Engineer: The target is holin, with this sequence: MNWIQWLEFINNITAPFGFLLTIFTFLLARATRKKLEKTEEITLFNAERAQYLSKLDGIKTVIDESENRKDIIPEKIITNTLKLISELENNYPCLFKHDKITAVALKDIKALKDKTKIPLVEFLDPFNRLYSMFTNRKEIK

The starting nanobody, numbered sequentially along its chain, is: EVQLVESGGGVVQPGGSLRLSCVASRIDISNYWMAWYRQTPGNQRDWLATIFYDGDTYYADSVKGRFTVSRDNAKNTVYLQMNSLRPEDTALYYCRDGRYNYWGQGTLVTVSS

In silico complex, binder last:
Amino acid sequence: MNWIQWLEFINNITAPFGFLLTIFTFLLARATRKKLEKTEEITLFNAERAQYLSKLDGIKTVIDESENRKDIIPEKIITNTLKLISELENNYPCLFKHDKITAVALKDIKALKDKTKIPLVEFLDPFNRLYSMFTNRKEIK
Amino acid sequence: EVQLVESGGGVVQPGGSLRLSCVASRIDISNYWMAWYRQTPGNQRDWLATIFYDGDTYYADSVKGRFTVSRDNAKNTVYLQMNSLRPEDTALYYCRDGRYNYWGQGTLVTVSS
């Protein structure tokens, strides 16, 4: 076995490990960046949480103060709730668009978009689930 | 201790206007909804208007088109502009904060000829 054949043998053994290490390092770096992006998003959301919770609480209070007079939810309330949902999904996609639990909760409110004369009961159930996600949700880890 | 102080009430003739103010202390209202209510003797308080942190507003049907709620976060103050006042608008007017649900002492509005 001459020295050229020995170098080729070593290269054939070491090259696959170098390639695999490169792939592994890339996958690890990608996973770490994705986690960092989610953590940054959670931090930004928690800084604005008071405004979102106050909006939801205020909408609930307006409904409660006027609900005995109306069986049909005013369209302005539905439109403003859908606007808030779009803002949440656009600004915090990891929390509200790609997370299965929160996406399901938002889906039921979005289904109201195409309806006319929405009964209060049909709005309150998905709205209260959205509200409870803000009130019961501790800092996401 | 959080304190809400209403002012601007008084006696006015029907068709007149008043502007009520609600100044908050020891609470920053910038991120929270604020609301106006009124109460006549022997009755429950009636909700009138709510203003949100982003400027969205809601009004009771009895005052829609006549009353306007606004806020000035720099002064930590909420306003109620009351136009086309009627004798049935005579009441004690309260503001309410959306964070702790405190109430002010109220300001009296009397509408009489």

Analyst: All the structures and binding outcomes here come from computation, not measurement.

Engineer: I'm tempted to drop Asn31Glu. Would that mean missing a better predicted binder?

Analyst: No, predicted binding declines sharply. In CDR1, Asn31 hydrogen-bonds to the target's Gln51 and, through its backbone, to Ser54. With glutamate, no reliable complex emerges. A longer, charged side chain may fit poorly against this neutral patch.

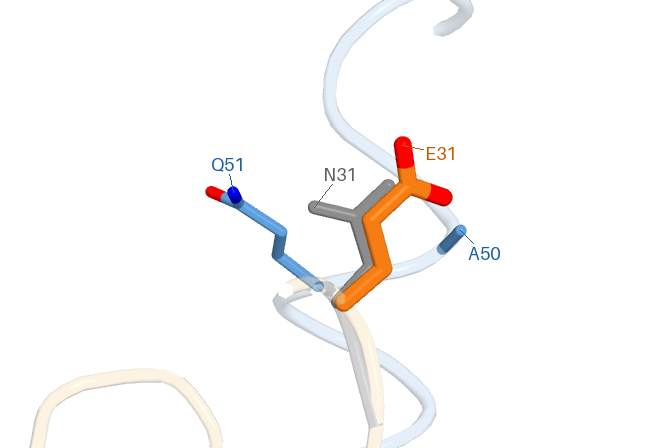
Asn31Glu overlaid on the earlier pose near Ala50 and Gln51, with the old side chain gray, the new one orange and target residues blue. These views use one predicted model apiece and draw its polar contacts as dashes; the discussion ignores those that don't recur across predictions.

Engineer: Is Tyr53Leu predicted to outperform the starting design?

Analyst: No, it falls far short. Tyr53, in CDR2, lies against the target's Gln51 and Lys55, and leucine leaves the binding mode uncertain. A flat ring probably supports those long side chains better than a small branched group.

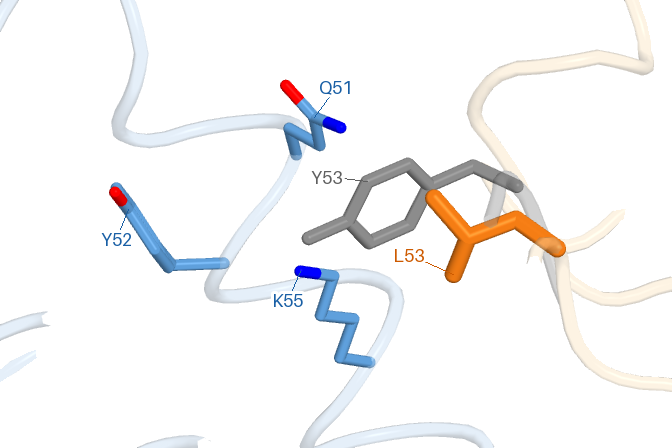
Tyr53Leu beside target residues Gln51, Tyr52 and Lys55.

Engineer: Tell me what Phe52Trp does to predicted affinity.

Analyst: It lowers it greatly. Phe52, also in CDR2, nestles against the target's Lys55, Gly58, Ile59 and Val62. Glycine leaves a hollow on a helix surface, and this one may be too small for tryptophan, which yields no dependable pose.

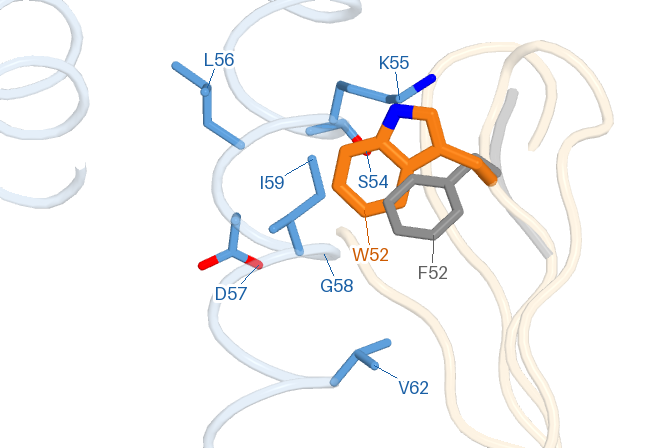
Phe52Trp overlaid on the earlier pose near the target's Lys55, Gly58, Ile59 and Val62.

Engineer: What happens when Tyr58His + Gly98Val is introduced?

Analyst: Predicted affinity falls steeply, with no convincing complex. The binder's Tyr58, in CDR2, contacts the target's Val62, Lys76 and Ile77 and hydrogen-bonds to Asn80, while Gly98, in CDR3, only grazes Asp57. Histidine is more polar and valine adds bulk, but their effects can't be separated.

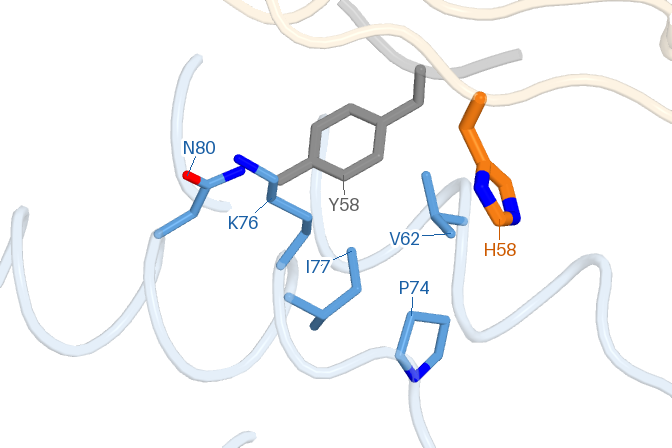
Tyr58His near the target's Val62, Lys76, Ile77 and Asn80.

Engineer: Would skipping Phe52Tyr cost us a better binder?

Analyst: No, it is expected to bind far worse, and its placement is unresolved. The only addition is a hydroxyl, on the ring facing the target's Gly58, Ile59 and Val62. I infer that this largely nonpolar spot tolerates neither extra size nor a buried polar group.

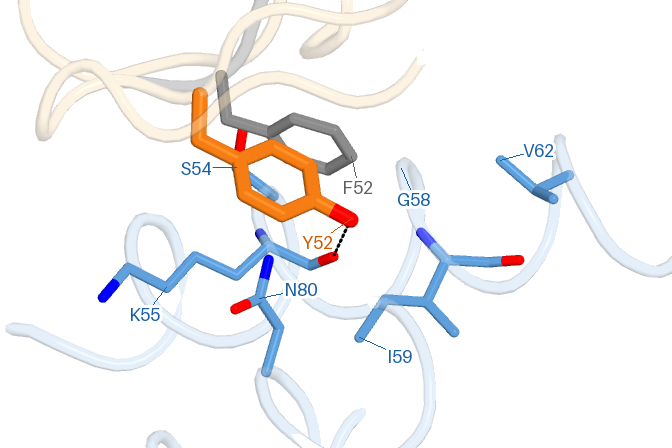
Phe52Tyr beside the target's Lys55, Gly58, Ile59 and Val62.

Engineer: Is it correct that Asp54Gly beats the starting design?

Analyst: Incorrect; it underperforms badly in the prediction. Asp54, in CDR2, forms a salt bridge with the target's Lys55. Glycine removes that charge and may loosen the loop, and either could explain why no clear pose remains.

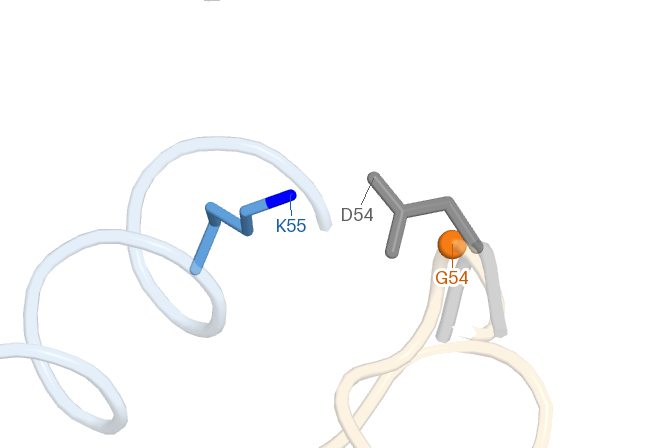
Asp54Gly overlaid on the earlier pose near the target's Lys55.

Engineer: What does Asp56Asn do to affinity?

Analyst: It lowers modelled affinity drastically, again without a trustworthy complex. Asp56 is CDR2's other salt bridge to the target's Lys55. Asparagine is nearly the same shape but neutral, which suggests the charge itself matters. The starting design is still the incumbent.

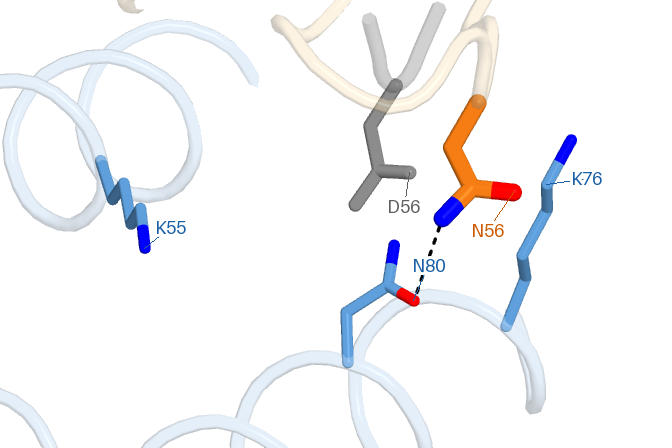
Asp56Asn near the target's Lys55, Lys76 and Asn80.

Engineer: What happens with Asn31Pro + Tyr32Phe?

Analyst: Predicted affinity rises, and this becomes the incumbent. Pro31 gives up asparagine's hydrogen bonds and packs against the target's Ala50 and Gln51. Phe32 only brushes Ala50 and Ser54, whereas tyrosine rested on Ala50.

Elsewhere, the binder's Tyr53 gains a hydrogen bond to Glu87, Asp54 packs against Lys55, and Asp56 adds a salt bridge to Lys83, while Asp61 loses its bridge to Lys70. Proline may stiffen CDR1 helpfully, but the credit belongs to the pair.

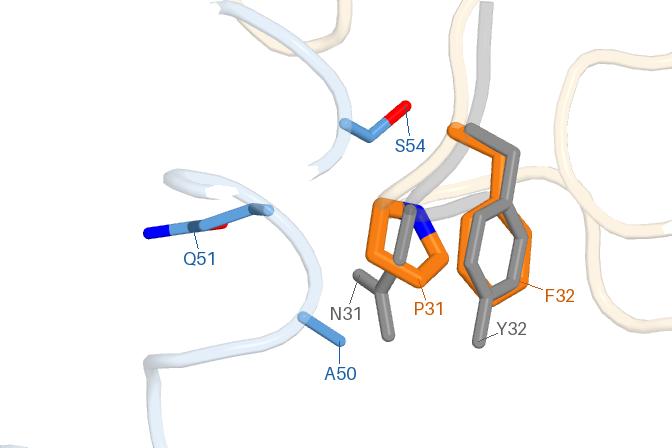
Asn31Pro + Tyr32Phe beside the target's Ala50, Gln51 and Ser54.

Engineer: If I leave out Pro31Thr, am I missing an improvement?

Analyst: No, computed binding declines, so proline stays. Threonine loses the packing on the target's Ala50 and Gln51 and just skims Ser54. The binder's Phe52 gains contact with Val62, but Tyr53's bond to Glu87 and Asp54's packing on Lys55 disappear. Proline may therefore help seat the neighbouring loop too.

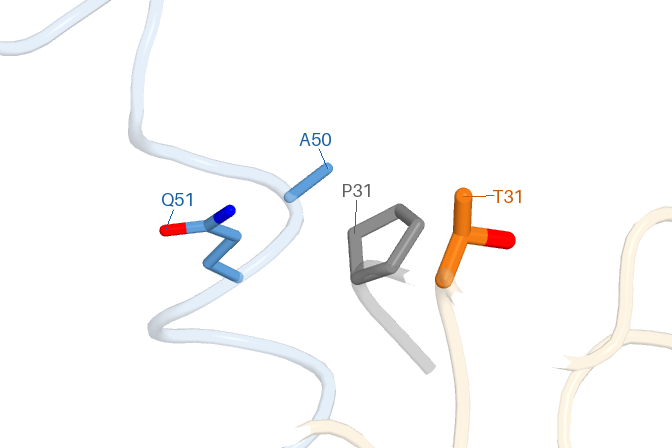
Pro31Thr near the target's Ala50 and Gln51.

Engineer: Does Trp33Pro outperform the incumbent?

Analyst: No, it is predicted to do far worse, with no credible pose. Trp33, in CDR1, covers the target's Ser54, Gly58 and Thr61, and hydrogen-bonds to Asp57 and, through its backbone, to Ser54. Proline lacks both the flat ring and a backbone NH, so it plausibly sacrifices packing and hydrogen bonding together.

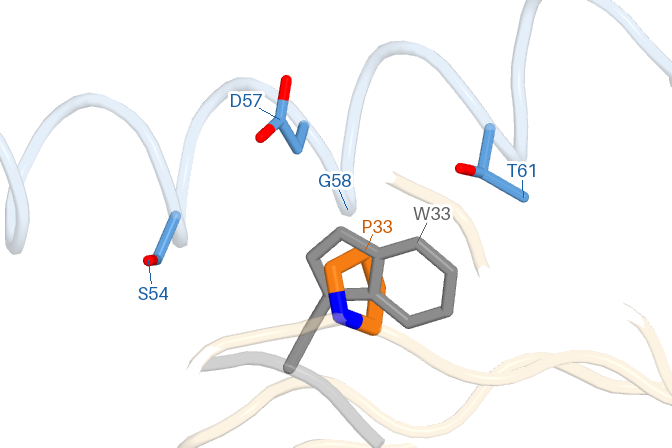
Trp33Pro beside the target's Ser54, Asp57, Gly58 and Thr61.

Engineer: Tell me what Phe52Ile + Tyr58Met does to affinity.

Analyst: It lowers the prediction severely, and the complex becomes uncertain. CDR2 loses two rings at once, one against the target's Lys55, Gly58 and Ile59, the other against Val62, Lys76 and Ile77. Given the earlier results at position 52, I suspect isoleucine, but neither change is isolated.

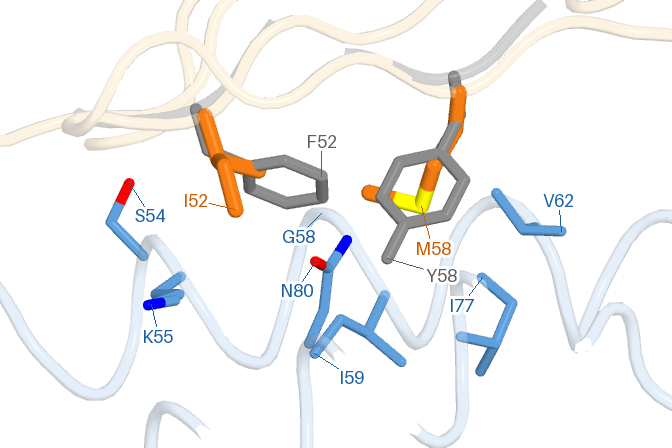
Phe52Ile + Tyr58Met near the target's Lys55, Gly58, Ile59, Val62, Ile77 and Asn80.

Engineer: What happens when Thr50Ile goes in?

Analyst: Modelled affinity rises, and the change joins the incumbent. Thr50, in CDR2, packs against the target's Val62, and isoleucine reaches Gly58 as well. It keeps threonine's branched shape while replacing the hydroxyl with hydrocarbon, which likely suits this nonpolar surface.

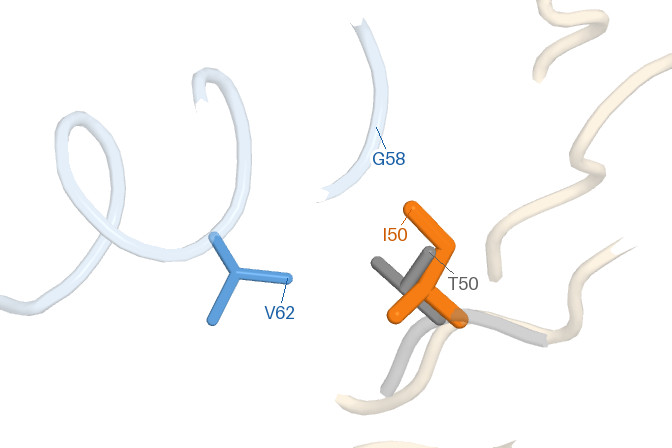
Thr50Ile beside the target's Gly58 and Val62.

Engineer: Would dropping Trp33His mean missing a better binder?

Analyst: No, it is predicted to bind about the same, so tryptophan stays. Histidine keeps the backbone bond to the target's Ser54, adds hydrogen bonds to that serine, and packs on Asp57 and Gly58, but loses Thr61 and the bond to Asp57.

The binder's Phe32 and Gly98 also gain contacts around Ser54, while Tyr37 loses Glu65 and Ile50 loses Val62. The gains and losses appear to cancel.

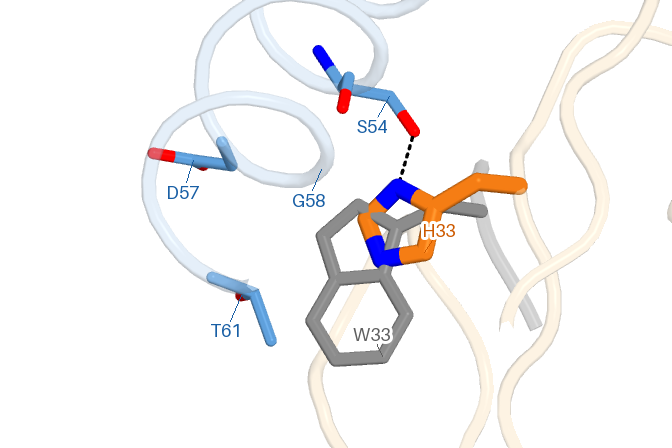
Trp33His near the target's Ser54, Asp57, Gly58 and Thr61.

Engineer: Is it correct that Tyr58Leu outperforms the incumbent?

Analyst: Correct, by prediction, and it is carried forward. Leucine keeps the packing on the target's Val62, Lys76 and Ile77, while giving up tyrosine's hydrogen bonds to Asn80 and the Lys76 backbone. The binder's Thr57 switches its backbone bond from Lys76 to Asn80, Asp56 packs against Lys83, and Trp47 loses contact with Glu65.

A smaller nonpolar side chain may let CDR2 settle more snugly. Evidently, the earlier paired changes did not show that position 58 needs a ring.

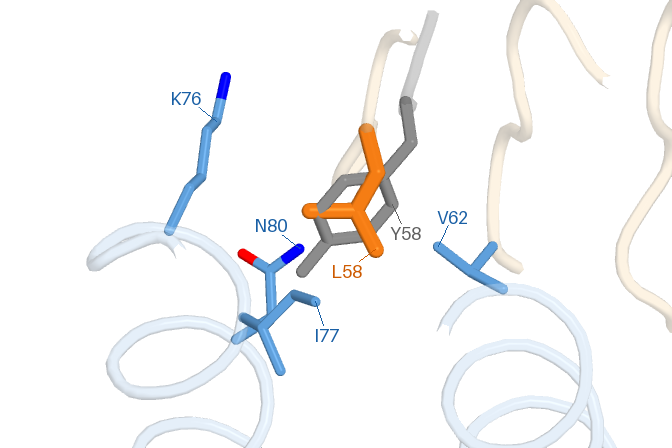
Tyr58Leu beside the target's Val62, Lys76, Ile77 and Asn80.

Engineer: What does Phe32Val do to affinity?

Analyst: It leaves predicted affinity about unchanged, so the incumbent stands. Phe32 makes only glancing contact with the target's Ala50 and Ser54, and valine only with Ser54, while the binder's Pro31 gains a backbone bond to that serine. The ring seems to contribute little.

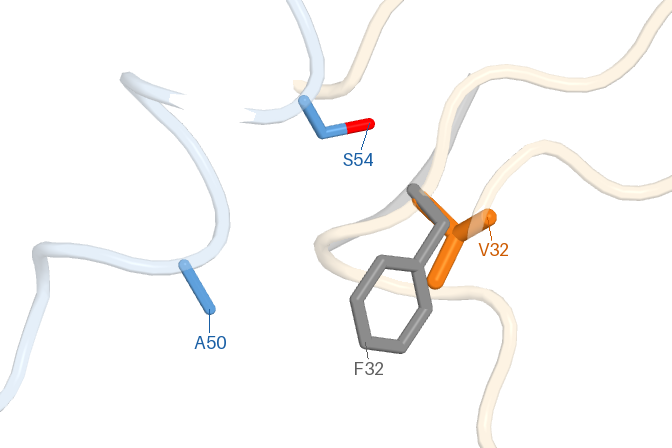
Phe32Val near the target's Ala50 and Ser54.

Engineer: Which design is best overall?

Analyst: The one carrying Asn31Pro + Tyr32Phe + Thr50Ile + Tyr58Leu, which has a confidently modelled interface and is predicted to bind far better than the start. Its sequence is: EVQLVESGGGVVQPGGSLRLSCVASRIDISPFWMAWYRQTPGNQRDWLAIIFYDGDTLYADSVKGRFTVSRDNAKNTVYLQMNSLRPEDTALYYCRDGRYNYWGQGTLVTVSS

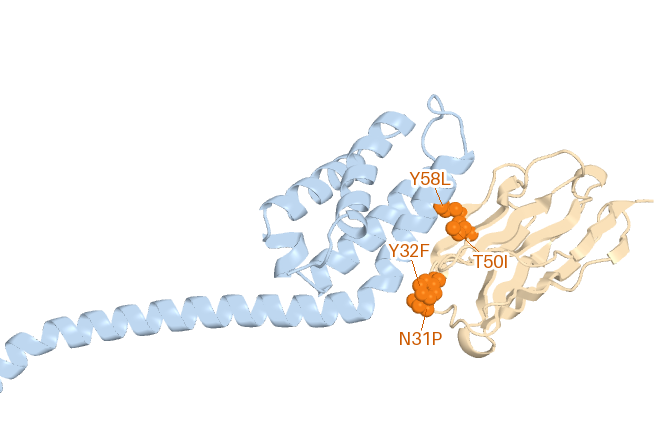
The final complex, with the target pale blue, the binder pale orange and the changed side chains as orange spheres.

Engineer: So what does this target want from a binder?

Analyst: The predictions favor close nonpolar packing on the helical surface formed by its Gly58, Ile59, Val62 and Ile77, supplied by the binder's Ile50, Phe52 and Leu58. Around that, they favor Asp54 and Asp56 facing the target's Lys55, with Asp56 also reaching Lys83, and the Tyr53 ring lying along Gln51 and Lys55.

In CDR1, they favor proline at 31 and a flat, hydrogen-bonding ring at 33, either tryptophan or histidine, while 32 accepts phenylalanine or valine. The binder's Tyr37 and Arg96 engage the target's Glu65, and Trp47 contacts Val62, though those binder positions are untested.

They argue against enlarging Phe52 or making it polar, removing the charge at 54 or 56, or placing leucine at 53, proline at 33, or glutamate or threonine at 31.